Interviewer: What is the target, and where does the antibody sit on it?

Designer: It is a DUF6265 domain-containing protein from Bacteroidota, possibly just one domain of it. The antibody Fv covers several strands and neighbouring loops, where hydrophobic side chains lie among charged ones. All the structures and binding effects here are computed by a prediction model, not measured in a laboratory.

Interviewer: The target sequence is: MEVSKTTENFDWLLGNWKRNNEEAGKETFEVWEKTSNSEYIGLGFTMQNGDTIKQEKIKLIKLNGKWDMEVKVPEEAESIIFKMSEFDKNEFTCVNEVLDFPNKIKYWRNGDKINALVSGGDMEIPFEFEKIIEK

The starting Fv is: VH: EVKLVESGGGLVQPGGSLRLSCATSGFNVNDYHMAWVRQPPGKALEWLAFILSIEFDDTTDYSASVKGRFTISRDNSQSILYLQMNTLRAEDSATYYCARTELYQLYLEYWGQGTLVTVSA VL: QVLMTQTPLSLPVSLGDQASISCRSSQSLVNSDGRILLEWYLQKPGQSPKLLIYKMSNRASGVPDRFSGSGSGTDFTLKISRVEAEDLGVYYCFQTSFLPWTFGGGTKLEIK

Co-folded model of the target and the binder:
């Protein structure tokens, strides 16, 4: 089922998010912004002992009526494209038909939380995110 | 240039412990999946363990032959992959290789030269 | 656990011959994504293994086109169209379709 192209289908991603299901000593964040009706930019990064030890840039971009997820890591010259195969108001799934792992990335809303699942073959890595609320 | 160099092999008694090191250079050891593979003298290769990149929670898994006795780990600040080997047995005698996968494929793209472990009284 | 059986154990050849090495799995290597993650490695005497083929049929960077891989769910073949002296050593198939990852027993390519 297709969602209307005039709706803000992924606005539930927007904000600053902290992962809650990770090993002690690491803190992972995703920060999502909307730059146009056809583009969202996410920055994912992991901190340990005050240093950034991993980061990646994620882009949801709509071209020719279809959404893609572009993932850029510093180690690679080119972005990796995952094509959006499914979406509705609460979730989306992106796949890459060439990669072995990961080759599927799903995001979905869960109340005030966002969940993601990164998978390939029989391997799955769940991510649970809570919105950062300043005290 | 990607480079992997194992060290820490040697002679050890049955029941003993040994920690192997794999010094890495040319890449960030946290960003890749890493593995240990061994080869007893004159015998076939045996995959022992992997550790997934930091993006995937440093998830580990082991072959049945070493599960519960061996622990794979890494220290990104020192650029080292480790294999802690406890409760060693004669059948653990082998050359031990560390290896790095390709970023998005599961094949073992780079290998070290190996370090020999001999478990003998 | 997936068992990988290689045949022959030893393959004597003359330089310039075609060589064919077989690998058979105890179950289909088609994973849940419909992919076959079957690799071939060459270990030359006194050296560590080097990747030749991944995903059954893709040559790794720098591997000559005389090497080719093929197969189906449980039966896999590595062919060398013209054996050269630098091709001698032990060939291993390796599967990463299912945990635990498993190697075949090896096939020694040697000059008769």
């Amino acid at each position: 089922m297709e969602v209307s192209k005039t709706t803000e289908n992924f606005d539930w991603l927007l904000g600053n998010w902290k992962r809650n299901n990770e090993e002690a000593g690491k803190e992972t964040f995703e920060v999502w912004e909307k730059t146009s009706n056809s583009e969202y930019i996410g920055l994912g990064f992991t901190m340990q002992n005050g240093d950034t030890i991993k980061q990646e840039k994620i882009k949801l971009i709509k071209l020719n009526g279809k959404w893609d997820m572009e993932v850029k890591v510093p180690e690679e010259a080119e972005s990796i494209i995952f094509k959006m195969s499914e979406f509705d108001k609460n979730e989306f799934t992106c796949v890459n038909e060439v990669l072995d792992f990961p080759n599927k990335i799903k995001y979905w809303r869960n109340g005030d939380k966002i969940n993601a699942l990164v998978s390939g073959g029989d391997m799955e890595i769940p991510f649970e995110f809570e919105k950062i609320i300043e005290k | 240039e990607v480079k992997l160099v194992e060290s820490g092999g040697g002679l050890v008694q049955p029941g003993g412990s040994l920690r192997l090191s794999c010094a890495t250079s040319g890449f960030n050891v946290n960003d890749y999946h890493m593995a240990w593979v061994r080869q007893p003298p004159g015998k076939a290769l045996e995959w022992l363990a992997f550790i997934l990149s930091i993006e995937f929670d440093d998830t580990t898994d082991y072959s049945a032959s070493v599960k519960g006795r061996f622990t794979i780990s890494r220290d990104n600040s020192q650029s080292i992959l480790y294999l802690q080997m406890n409760t060693l047995r004669a059948e653990d005698s082998a050359t031990y290789y560390c290896a790095r996968t390709e970023l998005y494929q599961l094949y073992l793209e780079y290998w070290g030269q190996g370090t020999l472990v001999t478990v003998s009284a | 656990q997936v068992l990988m059986t290689q045949t022959p154990l030893s393959l004597p050849v003359s330089l310039g011959d075609q060589a064919s090495i077989s690998c058979r799995s105890s179950q289909s290597l088609v994973n849940s994504d419909g992919r076959i993650l079957l690799e071939w490695y060459l270990q030359k005497p006194g050296q560590s293994p080097k990747l030749l083929i991944y995903k059954m049929s893709n040559r790794a960077s720098g591997v000559p086109d005389r090497f080719s891989g093929s197969g189906s769910g449980t039966d896999f073949t590595l062919k060398i169209s013209r054996v050269e002296a630098e091709d001698l050593g032990v060939y291993y198939c390796f599967q990463t379709s299912f945990l635990p990852w498993t190697f075949g027993g090896g096939t020694k390519l040697e000059i008769k």

Numbering runs sequentially along each chain, and each round modifies the parent, the best design so far. What happens with VL L37D/F98I?

Designer: VL L37, in CDR-L1, rests against target D100, while VL F98, in CDR-L3, only grazes target D122. The pair comes out behind in the prediction and is dropped. VL I98 remains marginal, but VL D37 puts a negative charge beside D100. Repulsion is the likely cost, though neither edit is tried alone.

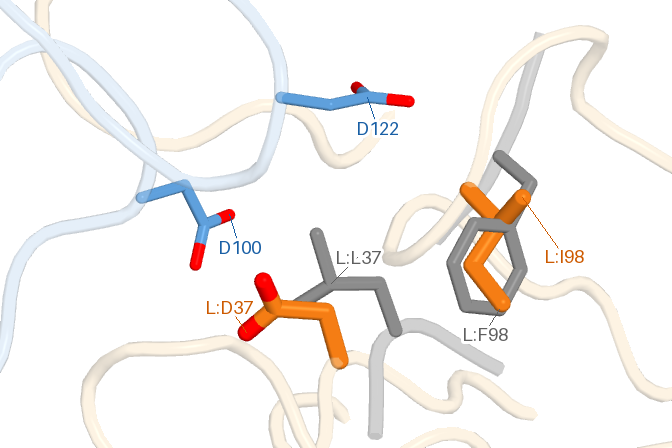
VL L37D/F98I is shown with target D100 and D122, with old side chains gray, new ones orange and target residues blue. Here and below, any dashes link polar atoms that lie close in one sampled model; only those that persist from model to model count as bonds in the text.

Interviewer: What about VH D58S?

Designer: This CDR-H2 aspartate forms a salt bridge with target K26 but also lies near target E23. The edit is predicted to be tolerated, with no gain, so the parent stays. Serine makes no lasting contact. Losing an attraction and a repulsion together may roughly cancel.

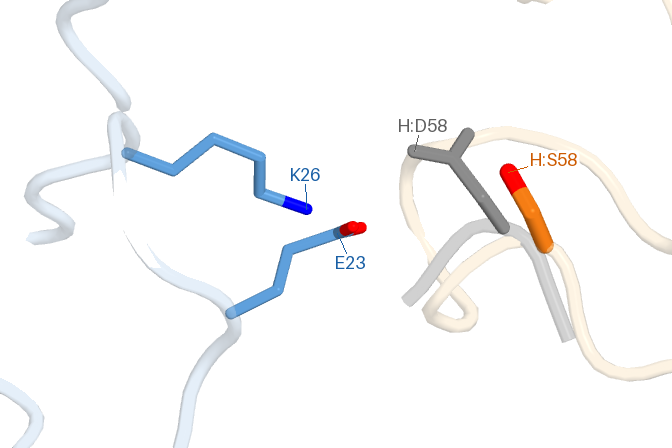
VH D58S is shown with target E23 and K26.

Interviewer: And VH F56Y/L106Y?

Designer: VH F56, in CDR-H2, nestles among target F101, P102, V118 and I125. VH L106, in CDR-H3, touches target F101 and M123. The pair is predicted to be severely damaging and is discarded. The antibody can no longer be placed reliably, so there are no new contacts to read. This hydrophobic patch may lack room for a hydroxyl or an extra ring, but either edit could be responsible.

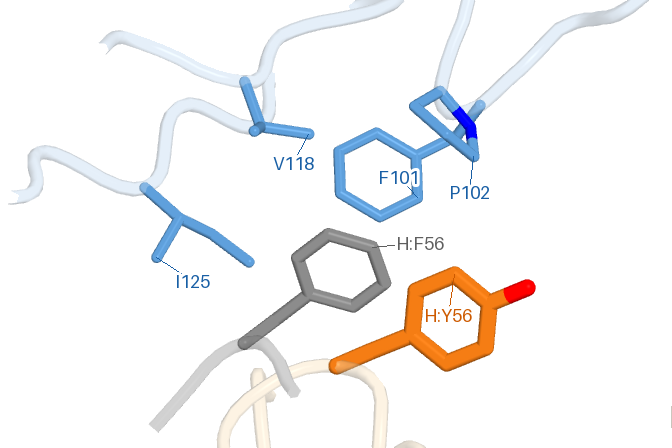
VH F56Y is shown with target F101, P102, V118 and I125.

Interviewer: How does VH Y104F/VL S32G fare?

Designer: VH Y104, in CDR-H3, lies against target I80, L99 and P102, and its backbone hydrogen-bonds to the backbone of D100 and F101. VL S32, in CDR-L1, bonds to the backbone of target G121. The pair comes out level in the prediction and is not kept. Phenylalanine preserves the tyrosine's contacts, while glycine gives up the serine's. Both hydroxyls therefore look dispensable.

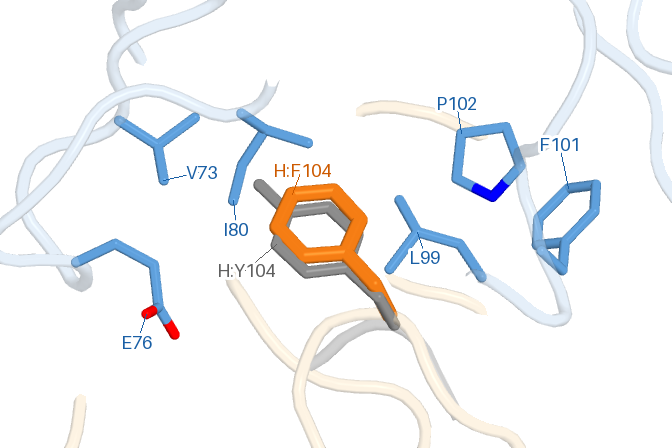
VH Y104F is shown with target V73, E76, I80, L99, F101 and P102.

Interviewer: What does VL R35Q do?

Designer: This CDR-L1 arginine hydrogen-bonds to the backbone of target N96, E97 and L99 and leans on target N103. The edit is predicted to be advantageous and becomes the parent. Glutamine keeps the bonds to E97 and L99, and VH L106 now touches target D100 and bonds to it through its own backbone. A smaller, neutral hydrogen-bond donor may let this target loop settle more closely against the antibody.

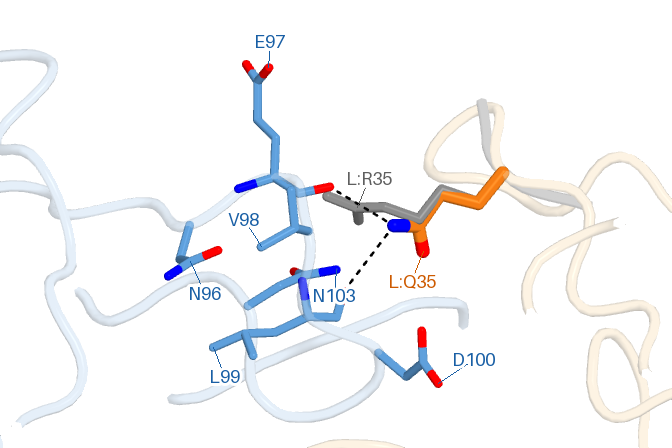
VL R35Q is shown with target N96, E97, V98, L99, D100 and N103.

Interviewer: Where does VH E55S/VL D33S lead?

Designer: VH E55, in CDR-H2, forms a salt bridge with target K54 but sits near target E56. VL D33, in CDR-L1, bonds to target N103 and the backbone of G121. The pair comes out ahead in the prediction and is carried forward. VH S55 only brushes target K54 and F127, while VL S33 retains the aspartate's bonds. VL N31 also reaches G121, and VL Q35 bonds to N103. Shedding negative charge near an acidic surface plausibly helps, although I cannot divide the credit.

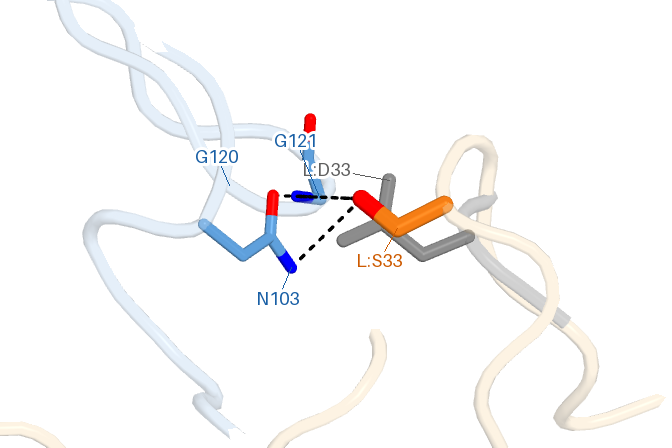
VL D33S is shown with target N103, G120 and G121.

Interviewer: What about VH N28T/H33Y?

Designer: Both are in CDR-H1, where VH N28 has no persistent contact and VH H33 touches target F101. Together the edits are predicted to be advantageous, and both enter the parent. VH T28 hydrogen-bonds to target E75. VH Y33 stays against F101 and adds a bond to its backbone. Nearby, VH Y32 bonds to target E76 and VH L103 reaches target V73 and I80, while a few other contacts fade. The added hydrogen bonds and packing may explain the gain, but either edit could supply it.

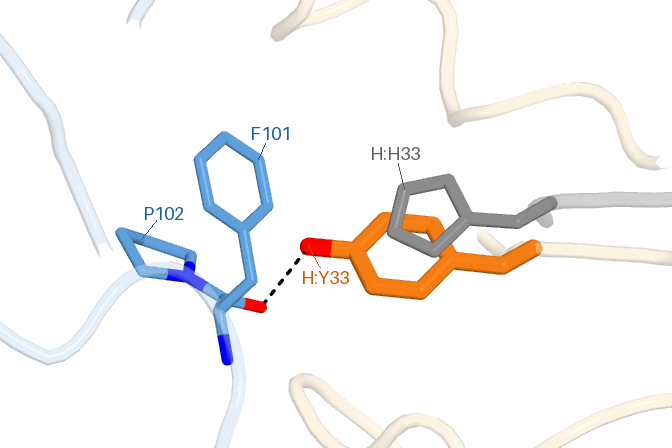
VH H33Y is shown with target F101 and P102.

Interviewer: And VL F98R?

Designer: In this parent, the phenylalanine rests against target D122. Arginine comes out even in the prediction, so it is not adopted. It does form a salt bridge with D122, but charges at the edge of an interface often interact with water about as well as with each other.

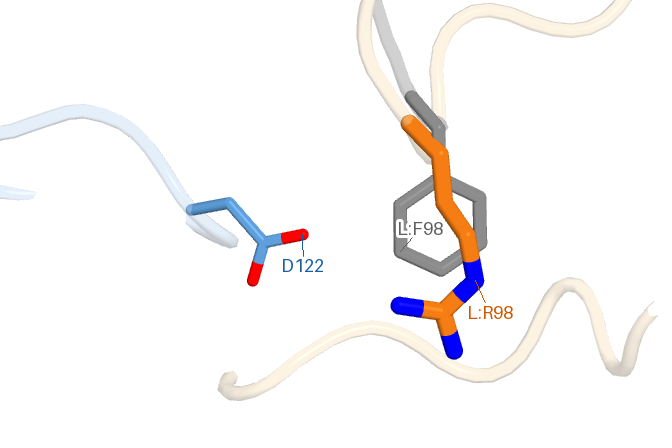
VL F98R is shown with target D122.

Interviewer: What happens with VH Y32R/VL K55S?

Designer: VH Y32 hydrogen-bonds to target E76. VL K55, in CDR-L2, bonds to the backbone of target V98 and forms a salt bridge with D100. The pair is predicted to be tolerated, leaving the parent in place. VH R32 makes a salt bridge with E76, while VL S55 hardly reaches D100. The gain may offset the loss, or neither may matter much.

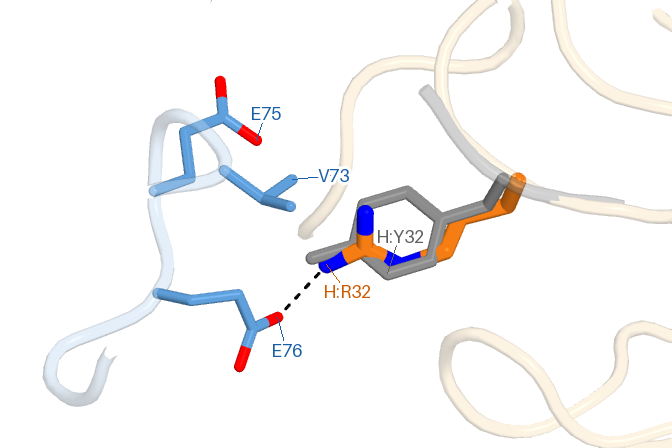
VH Y32R is shown with target V73, E75 and E76.

Interviewer: How about VH Y104I/VL K55R?

Designer: VH Y104 now touches target F82 as well as I80, L99 and P102, and still pairs with the backbone of D100 and F101. VL K55 holds target V98 and D100 as before. This combination comes out behind in the prediction and is set aside. VL R55 keeps the lysine's interactions, but VH I104 loses I80, F82 and the bond to F101. VH T28 also lets go of target E75. Since phenylalanine is accommodated at VH 104, I suspect the missing ring, though the edits are not separated.

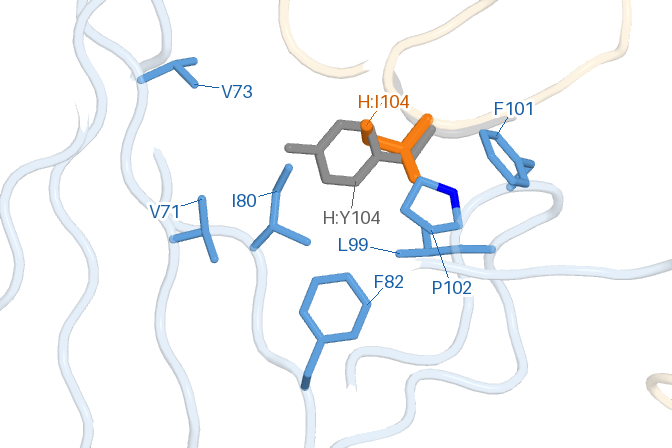
VH Y104I is shown with target V71, V73, I80, F82, L99, F101 and P102.

Interviewer: What does VH L103V/VL N31S do?

Designer: VH L103, in CDR-H3, contacts target V73, E76 and I80, and VL N31, in CDR-L1, touches target G121. The prediction is essentially unchanged, and so is the parent. Both smaller residues keep the same partners, which suggests that neither position needs its full length.

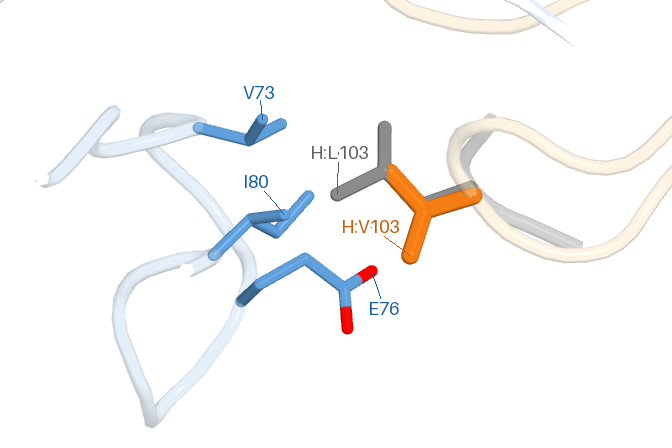
VH L103V is shown with target V73, E76 and I80.

Interviewer: And VH S55Y?

Designer: The serine now hydrogen-bonds to target E56. Tyrosine is predicted to be tolerated without improving matters, so serine stays. The ring spreads across target K54, Q55, E56 and V73, and the residue bonds to the backbone of Q55. Meanwhile VH T28 loses its bonds to target E75, so the extra contact here may be paid for elsewhere.

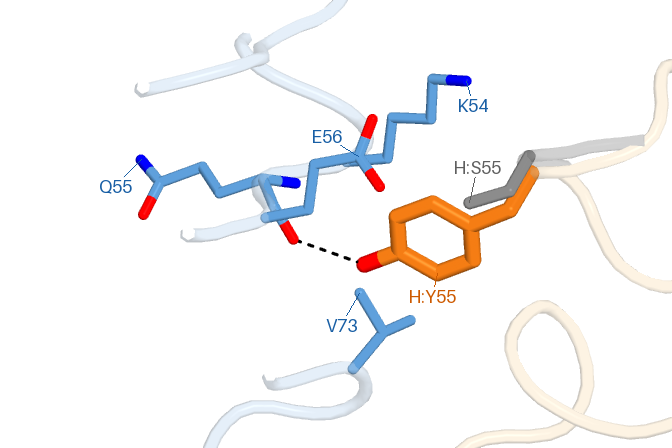
VH S55Y is shown with target K54, Q55, E56 and V73.

Interviewer: What about VL S32D/L99S?

Designer: VL S32 touches target G121 and bonds to D122, while VL L99, in CDR-L3, just skims target M123. The pair comes out level in the prediction and is not retained. VL D32 has only faint contact with G121 and D122, and VL S99 with D122. As with glycine earlier, VL 32 seems undemanding, perhaps because it is peripheral enough for an acid to turn away.

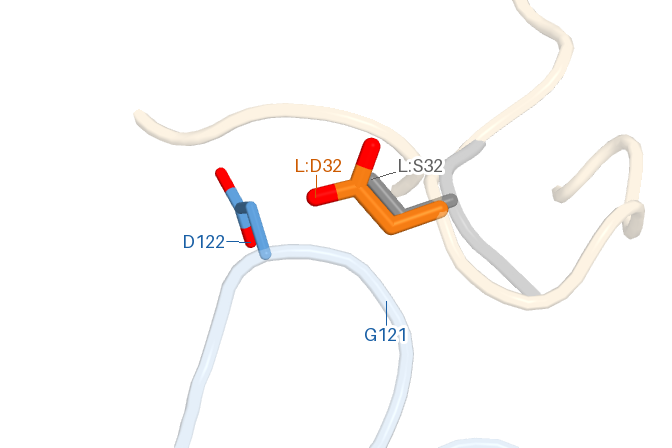
VL S32D is shown with target G121 and D122.

Interviewer: How does VH Y33V/L103P fare?

Designer: VH Y33 lies against target F101 and bonds to its backbone, and VH L103 contacts target V73, E76 and I80. The pair is predicted to be damaging, so the parent stands. VH V33 has no stable contact, and VH P103 keeps only E76. VH Q105 also loses its bonds to the backbone of target V98 and D100. Valine is probably too short to reach F101, and proline may distort CDR-H3, but their shares are unknown.

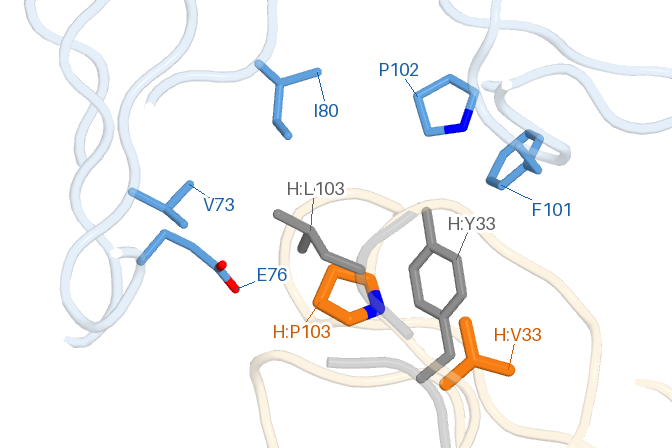
VH Y33V/L103P is shown with target V73, E76, I80, F101 and P102.

Interviewer: Which design is best overall?

Designer: The one carrying VH N28T/H33Y/E55S and VL D33S/R35Q. It comes out far ahead of the start in the prediction, with a confidently modelled interface. Its sequence is: VH: EVKLVESGGGLVQPGGSLRLSCATSGFTVNDYYMAWVRQPPGKALEWLAFILSISFDDTTDYSASVKGRFTISRDNSQSILYLQMNTLRAEDSATYYCARTELYQLYLEYWGQGTLVTVSA VL: QVLMTQTPLSLPVSLGDQASISCRSSQSLVNSSGQILLEWYLQKPGQSPKLLIYKMSNRASGVPDRFSGSGSGTDFTLKISRVEAEDLGVYYCFQTSFLPWTFGGGTKLEIK

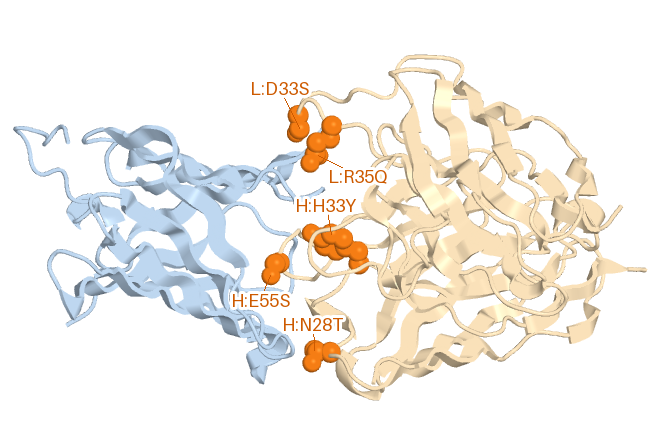
The whole final complex is shown with the target pale blue, the binder pale orange and side chains that differ from the start as orange spheres.

Interviewer: So what does this target want from a binder?

Designer: The predictions favor a close fit around the target loop from E97 to P102 and the hydrophobic residues beside it. That means an aromatic ring at VH 104, tyrosine at VH 33, phenylalanine at VH 56, leucine at VH 106 and VL 37, and leucine or valine at VH 103. Around this core they favor neutral hydrogen-bonding side chains: glutamine at VL 35, serine at VL 33 and VH 55, and threonine at VH 28. Much of this evidence comes from paired edits.

VH 58, VL 32 and VL 98 look permissive, and new salt bridges to target E76 or D122 bring no clear predicted gain. The predictions argue against an acid beside target D100, tyrosines at both VH 56 and 106, losing the rings at VH 33 or 104, and proline at VH 103.